# Antibody replacements against a DUF2285 domain-containing protein

Target, a DUF2285 domain-containing protein from Sphingomonadaceae: MRTKLLHQAPTGSVVSYDRSHLSLYAALLDAEKAGLDWTDAARTLMGINPAAVGAEECWTSHLERARWIVRDGLGNAILAFGQRE

Starting Fv, with heavy (HC) and light (LC) chains each numbered sequentially: VH: EVQLQESGPSLVKPSQTLSLTCSVTGDLVKKRLWSWIRKFPGNKLEYMGYISSSGTTAYHPSLKSRISITRDTSKNQHYLQLSSVTTEDTATYYCANTSRGYWGEGTLVTVSA VL: DIVLTQSPATLSVTPGDSVSLSCRASQSVKDWLHWYQQKSHESPRLLIKYATELVSGIPSRFSGSGSGTDFTLSINSVETEDFGMYFCQQGKDEPLTFGGGTKLEIK

Folding the sequences together gives this model.
Amino acid sequence: MRTKLLHQAPTGSVVSYDRSHLSLYAALLDAEKAGLDWTDAARTLMGINPAAVGAEECWTSHLERARWIVRDGLGNAILAFGQRE
Amino acid sequence: EVQLQESGPSLVKPSQTLSLTCSVTGDLVKKRLWSWIRKFPGNKLEYMGYISSSGTTAYHPSLKSRISITRDTSKNQHYLQLSSVTTEDTATYYCANTSRGYWGEGTLVTVSA
Amino acid sequence: DIVLTQSPATLSVTPGDSVSLSCRASQSVKDWLHWYQQKSHESPRLLIKYATELVSGIPSRFSGSGSGTDFTLSINSVETEDFGMYFCQQGKDEPLTFGGGTKLEIK
Repeated sequence: MRTKLLHQAPTGSVVSYDRSHLSLYAALLDAEKAGLDWTDAARTLMGINPAAVGAEECWTSHLERARWIVRDGLGNAILAFGQRE
Repeated sequence: EVQLQESGPSLVKPSQTLSLTCSVTGDLVKKRLWSWIRKFPGNKLEYMGYISSSGTTAYHPSLKSRISITRDTSKNQHYLQLSSVTTEDTATYYCANTSRGYWGEGTLVTVSA
Repeated sequence: DIVLTQSPATLSVTPGDSVSLSCRASQSVKDWLHWYQQKSHESPRLLIKYATELVSGIPSRFSGSGSGTDFTLSINSVETEDFGMYFCQQGKDEPLTFGGGTKLEIK
């Protein structure tokens, strides 16, 4: 069972939230590569209403976190993907 | 600083189409999701719908047959059209980006013979 | 559509009183419940987001609680500038919906 979606993704070192949301992070990166609009991505991948208060911040912070884990933190990505949820 | 300003006629006759413009300064219409909300006499608020940054629209089900939200990114504007109006469409109309918390000042539109 | 039912419809109070406004959802909205204030001739102002998070610049006498279906906006020691309409709004499902409002008025 996936943990509750935070309104903003964590910052700093990889934490348990990241490990329980690795599939979301991968899906966000795939959507970015495919050129999917953020409002479509938020609805279909995150299950949030893109018009809702805070929705754009929620989407942006999670995409930035996904980028950081996969692109900027190779060691962090290895640790994150090495665990089952 | 982001500003939203609604403009259009304040009086519309029944059966006509209500048309409003939202002019945006300080942000780019093409980058954001833009919403229309209306407040009826008696203080009831209704979320009418949005146009997304990709141009995809979503509308309140009760309005779906009569509503159109469009945009012109070169003019940095977005628009509301509501067809076949009745006196029950009398309301103050707001354009907004509710996700980021920007609301226009609102414009009262009265539907009256 | 998720229906939000606000009660009471009107609260008449004296400045200095503390009050609680209720918002109940027809199905769970988790914590995607927000509170707006709207004074006469003004645009709505966001007070509380995600049921409990006070928006920057909003006085600390405002607070929110609840999750799922039952939510409360509390105002500790009402001030004269607090009179007006209060709306809850859910952001969980399309379409976005608002409660019917509570009018806070001077006794």

All structures and outcomes here are computed predictions, not laboratory measurements.

## CDR-H2 and CDR-L3

The first candidate, HC S54Y with LC Q89L/L96F, is far less likely to bind, by the model. In the parent sequence, HC Ser54 makes a backbone hydrogen bond to target Asp37, LC Gln89 grazes Val53, and LC Leu96 rests against Asn49, Ala51 and Ala52. The candidate cannot be placed reliably, so the cause is unresolved.

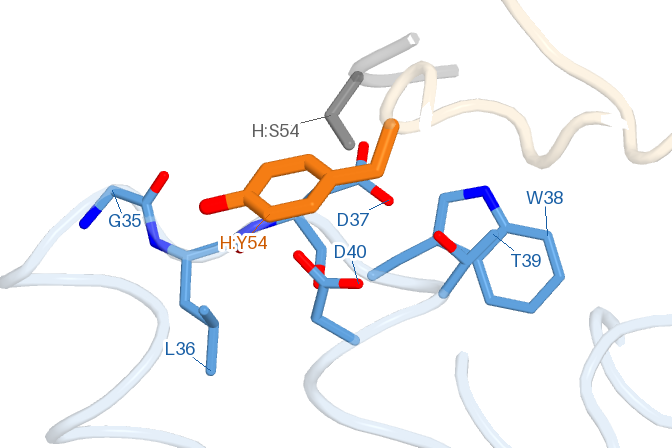
HC S54Y, overlaid on the earlier pose near target Gly35–Asp40, with the old side chain gray, the new one orange and the target blue. In every panel, a dashed line is a polar contact in that particular model; some don't hold up in repeat predictions, and the text doesn't count them.

HC S52D/A58G with LC L96F is predicted to be tolerated, without a gain. HC Asp52 keeps serine's hydrogen bond to target Thr39 and adds a salt bridge to Arg43, while LC Phe96 retains leucine's partners. HC position 58 has no stable contact. Losses elsewhere, including HC Ser54's bond to Asp37, may offset the bridge, and the parent sequence stands.

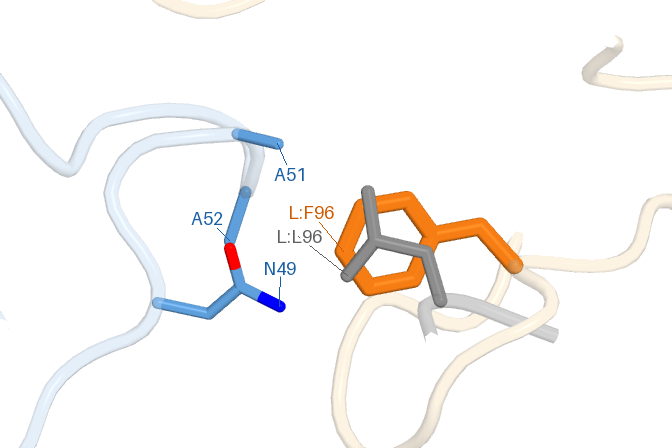
LC L96F beside target Asn49, Ala51 and Ala52.

## CDR-H3 and its neighbors

HC S99T with LC G91S leaves predicted binding about the same and is not retained. HC Thr99 preserves the backbone-to-backbone hydrogen bond with target Gly54, trading a bond to Glu56's backbone for contact with Ala51. LC Ser91 settles against Ala52, which glycine only brushes.

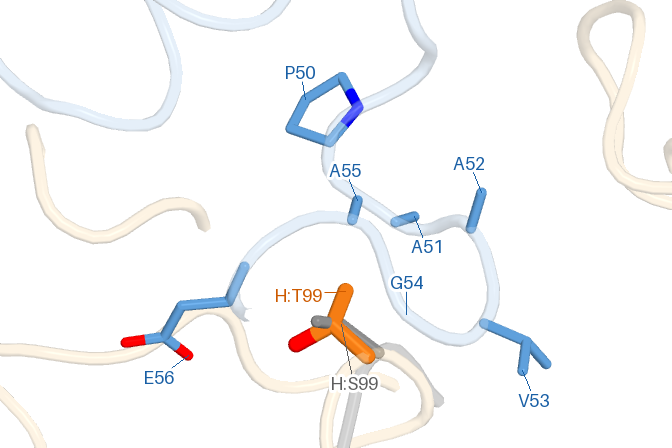
HC S99T beside target Pro50–Glu56.

HC L33V/R100Y is likewise predicted to be neutral and is set aside. HC Val33 keeps leucine's contacts with target Thr39, Pro50 and Ala51 and adds Trp38. HC Tyr100 gives up arginine's salt bridge to Glu56 but lies against Glu56 and Glu57, which may compensate.

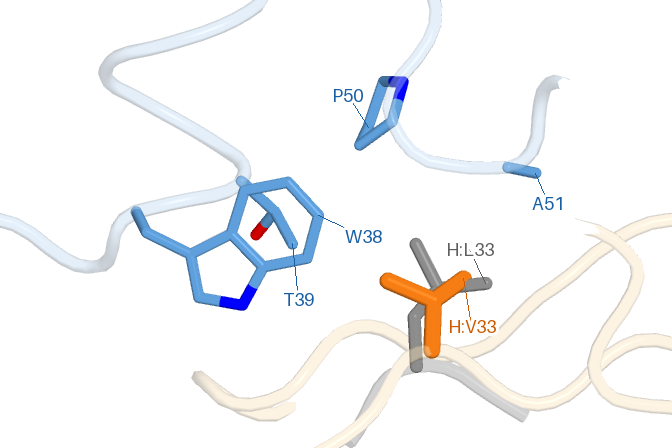
HC L33V beside target Trp38, Thr39, Pro50 and Ala51.

HC S99D with LC L96F is predicted to weaken binding. HC Asp99 bonds to the target backbone from Gly54 to Glu56, but loses the backbone-to-backbone link and brings negative charge close to Glu56. LC Phe96 keeps its contacts and appeared in a tolerated candidate, so the aspartate is the likelier cause.

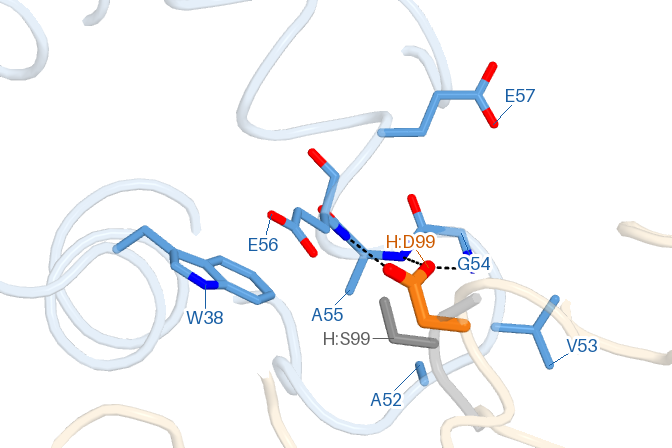
HC S99D near target Trp38 and Ala52–Glu57.

## Loops facing target Asp37–Asp40 and Asn49–Gly54

Combining HC S53T with LC Y50F/G91K is predicted to be severely damaging, and no dependable complex emerges. In the parent sequence, HC Ser53 hydrogen-bonds to target Asp37, while LC Tyr50 touches His7 and bonds to the backbone of Val53 and Gly54. Phenylalanine lacks that hydroxyl, and lysine at LC 91 may crowd Asn49 and Ala52, but neither effect is isolated.

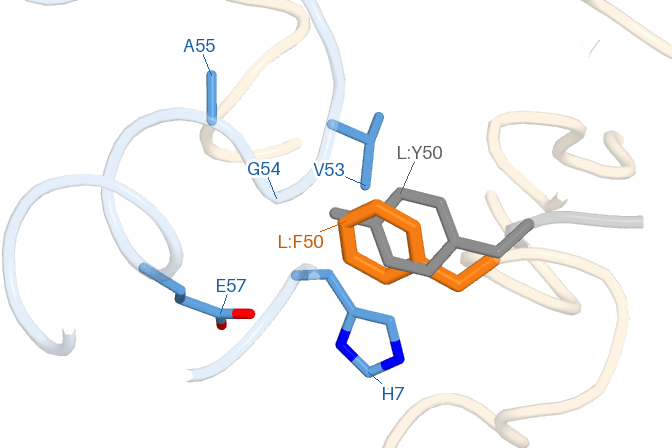
LC Y50F near target His7, Val53, Gly54, Ala55 and Glu57.

HC S52A/S54P with LC L96Y is predicted to bind much more weakly. HC Ala52 and Pro54 still touch target Thr39 and Asp37, respectively, but no longer hydrogen-bond to them: alanine has no hydroxyl, and proline no backbone NH. LC Tyr96 gains a bond to Asn49, while LC Trp32 loses His7. The lost bonds may contribute, though the contacts do not fully explain so large a drop.

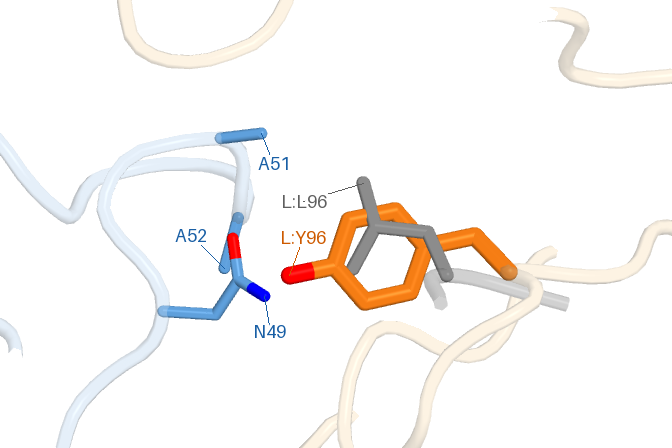
LC L96Y beside target Asn49, Ala51 and Ala52.

The model also makes HC L33A/S52N/R100F far less likely to bind, leaving its position on the target uncertain. These replacements shorten the side chain covering target Thr39, Pro50 and Ala51, alter a hydrogen-bond partner of Thr39, and remove a charge paired with Glu56. Their separate effects are unknown.

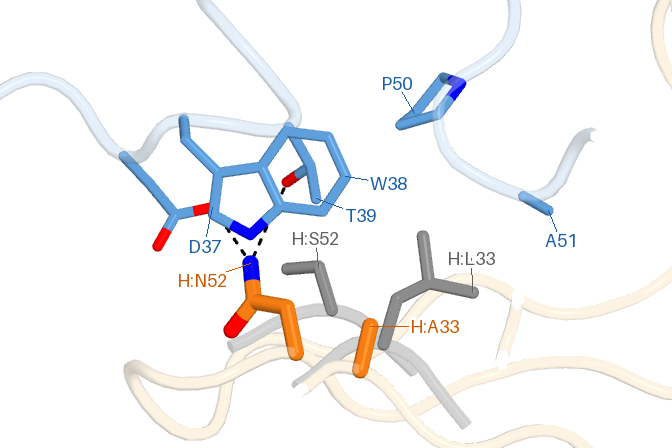
HC S52N and L33A near target Asp37–Thr39, Pro50 and Ala51.

HC T56R/T98G is predicted to bind more tightly and becomes the parent sequence. HC Thr56 scarcely reaches target Asp40, whereas the longer, positive arginine forms a salt bridge with it. HC Gly98 loses threonine's hydrogen bond to Ala51's backbone and only skims Ala51 and Val53. The bridge is a plausible source of the gain, although glycine may also relax the loop.

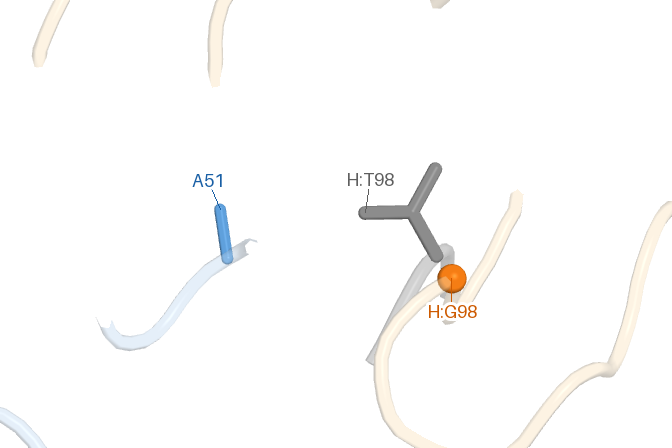
HC T98G beside target Ala51.

Adding HC L33W/S53Y and LC D93G is predicted to weaken binding. HC Trp33 contacts target Thr39, Pro50 and Ala51, where leucine in this parent touches Trp38 and Ala51. HC Tyr53 bonds to Trp38, as serine does, and also lies against it. LC Gly93 turns a marginal contact with Asn49 into a backbone hydrogen bond. These contacts do not explain the decline.

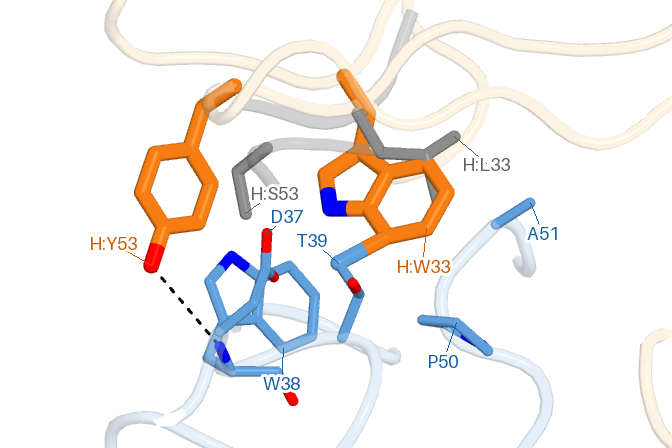
HC L33W and S53Y near target Asp37–Thr39, Pro50 and Ala51.

## Around target Glu56 and His7

HC R32N/S54Y/S99N has little effect on predicted binding and is not adopted. HC Asn32 loses an already faint contact with target Glu56, and HC Tyr54 moves against Asp37. HC Asn99 preserves the Gly54 backbone link and adds bonds to the backbone of Pro50 and Ala52. Tolerance of HC S54Y here, and of LC L96F earlier, casts suspicion on LC Q89L, or the combination, in the first candidate.

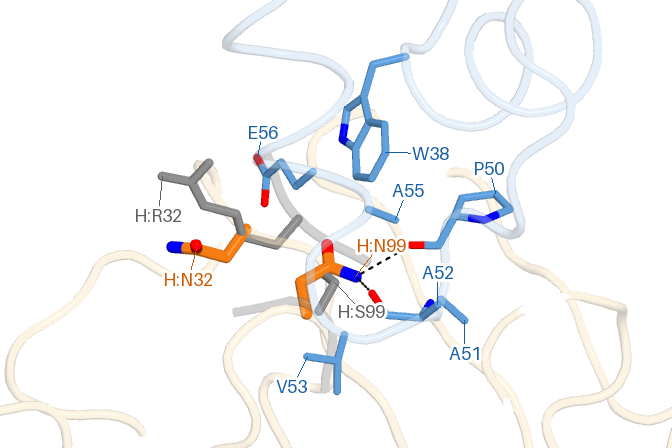
HC S99N and R32N near target Trp38, Pro50–Val53, Ala55 and Glu56.

HC R32K with LC Y50S is predicted to strengthen binding, and both replacements carry forward. HC Lys32 forms a salt bridge with target Glu56, which arginine hardly reaches in the parent. LC Ser50 keeps tyrosine's contact with His7 and adds a hydrogen bond, while LC Asp31 loses its own bond to that histidine. HC Ser99 also gains a bond to Glu56, and LC Trp32 reaches Gly54. Either replacement could drive this closer fit.

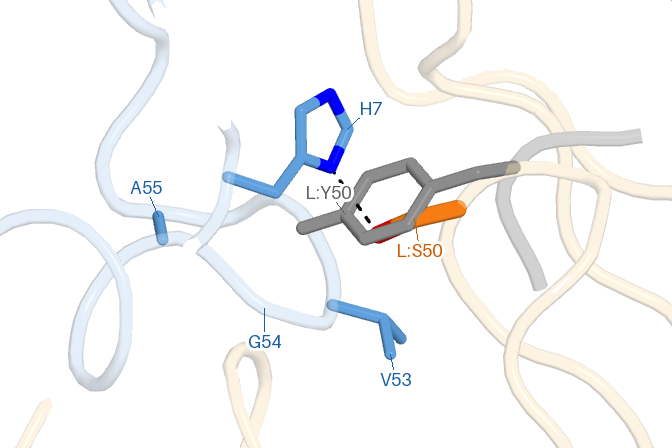
LC Y50S near target His7 and Val53–Ala55.

HC S53G/S99F with LC E94D is predicted to bind more weakly. HC Gly53 forfeits a hydrogen bond to target Asp37, and HC Phe99 touches Glu56 but loses the bonds to it and to Gly54. LC Asp94 keeps the Arg43 salt bridge and bonds to Asn49, so the heavy-chain losses seem the more probable cause.

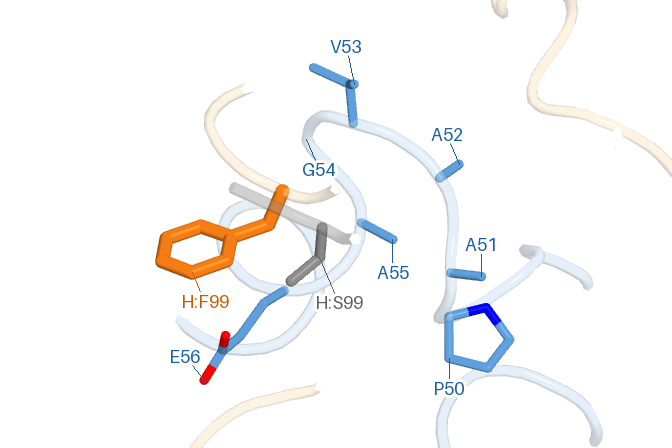
HC S99F beside target Pro50–Glu56.

## Around target Arg43 and the acidic side chains

HC Y50K/S52T with LC D31E is predicted to be strongly damaging. HC Tyr50 hydrogen-bonds to target Arg43 and covers Ala51; lysine does neither and puts positive charge beside the arginine, suggesting repulsion. HC Thr52 still touches Thr39. LC Glu31 trades contact with His7 for a salt bridge to Lys4, while HC Ser99 loses its bond to Glu56.

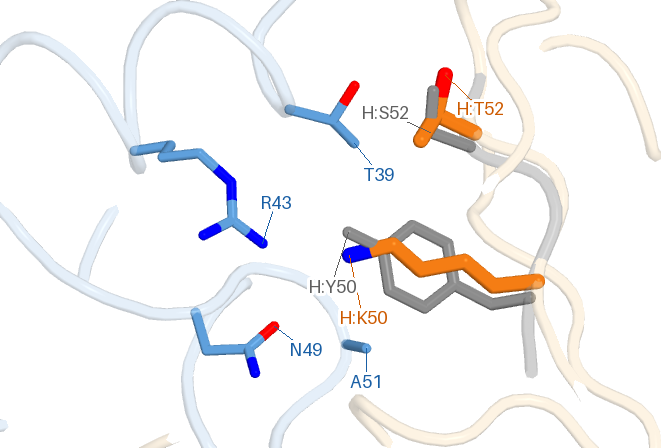
HC Y50K and S52T near target Thr39, Arg43, Asn49 and Ala51.

HC R100K with LC D31S/H34V is predicted to be advantageous and becomes the parent sequence. The salt bridge from HC position 100 shifts from target Glu56 to Glu57, so HC Lys32 and Lys100 each have their own glutamate. LC Ser31 sheds a negative charge and eases away from His7, and LC Val34 replaces histidine with a nonpolar partner for Val53. Better charge pairing and hydrophobic matching may both help.

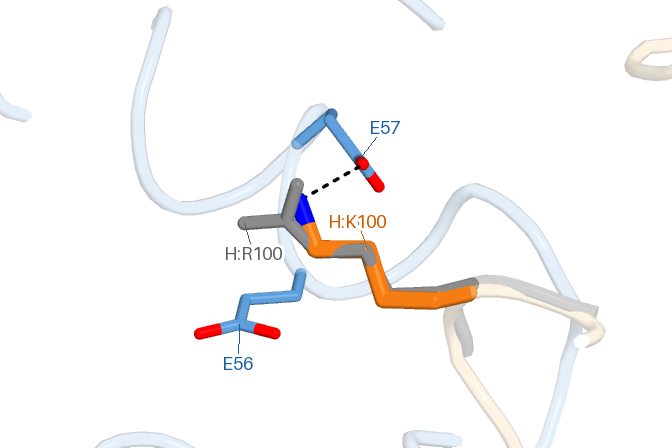
HC R100K beside target Glu56 and Glu57.

With HC K32N/Y50T/R56P, the antibody is less likely to bind, by the model. HC Asn32 and Pro56 give up the salt bridges to target Glu56 and Asp40. The short HC Thr50 loses the Arg43 hydrogen bond and most contact with Ala51. Any of these losses could account for the result.

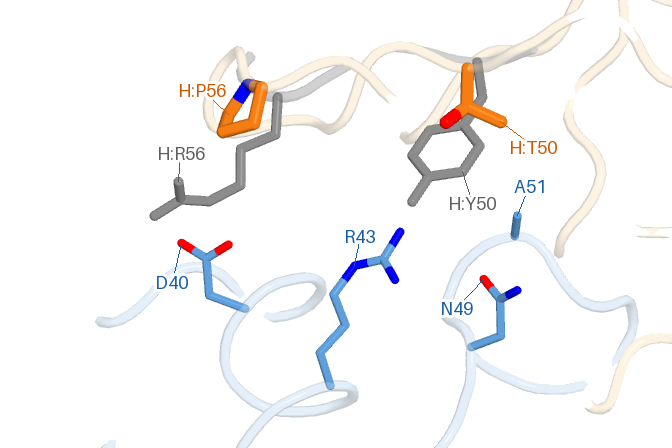
HC Y50T and R56P near target Asp40, Arg43, Asn49 and Ala51.

HC S99R with LC G91V is predicted to weaken binding. Despite its complementary charge, HC Arg99 touches target Glu56 without a salt bridge and loses serine's bonds to Gly54 and Glu56. LC Val91 rests against Ala52, and HC Lys31 loses a backbone bond to Trp38. Arginine, like phenylalanine, may be too bulky to let the backbones pair.

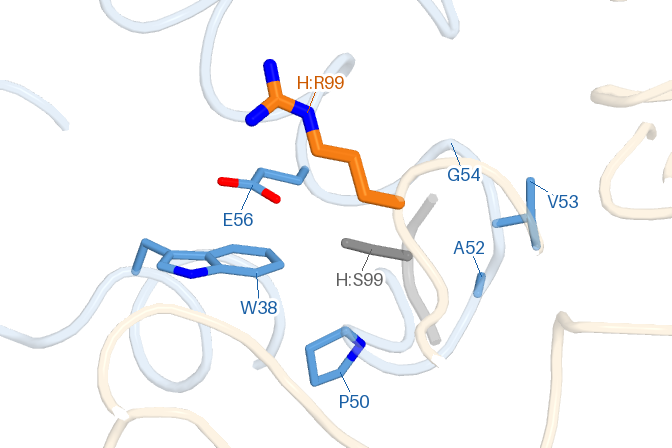
HC S99R near target Trp38, Pro50, Ala52–Gly54 and Glu56.

## The interface as a whole

The best design carries HC R32K/T56R/T98G/R100K and LC D31S/H34V/Y50S. It has a confidently modelled interface and is predicted to bind far more tightly than the starting Fv.

Final sequence: VH: EVQLQESGPSLVKPSQTLSLTCSVTGDLVKKKLWSWIRKFPGNKLEYMGYISSSGRTAYHPSLKSRISITRDTSKNQHYLQLSSVTTEDTATYYCANGSKGYWGEGTLVTVSA VL: DIVLTQSPATLSVTPGDSVSLSCRASQSVKSWLVWYQQKSHESPRLLIKSATELVSGIPSRFSGSGSGTDFTLSINSVETEDFGMYFCQQGKDEPLTFGGGTKLEIK

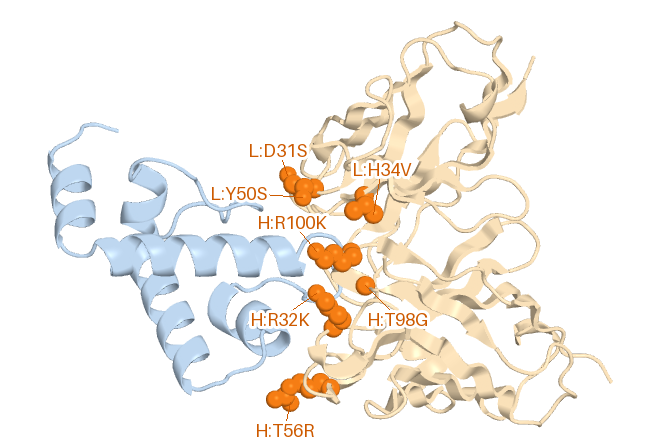
The final complex, with the target pale blue, the binder pale orange and side chains that differ from the start as orange spheres.

The predictions favor a positive partner for each of three target acids: HC Arg56 for Asp40, HC Lys32 for Glu56 and HC Lys100 for Glu57. Target Arg43 suits the hydroxyl of HC Tyr50 and the carboxylate of LC Glu94. Small polar side chains serve well at HC 52–54, facing Asp37–Asp40, and at LC 50, facing His7. HC 99 appears to need a compact, uncharged residue such as serine, threonine or asparagine, each of which preserves the backbone link to Gly54.

Nonpolar side chains cover the target's Ile48–Ala55 stretch, with HC Leu33 and LC Leu96 at Ala51, LC Trp32 at Ile48 and Ala52, and LC Val34 and Leu46 at Val53. Because replacements were tested in groups, individual preferences remain inferences. The predictions argue against positive charge at HC 50, negative charge or bulk at HC 99, and removing hydrogen-bond donors from CDR-H2.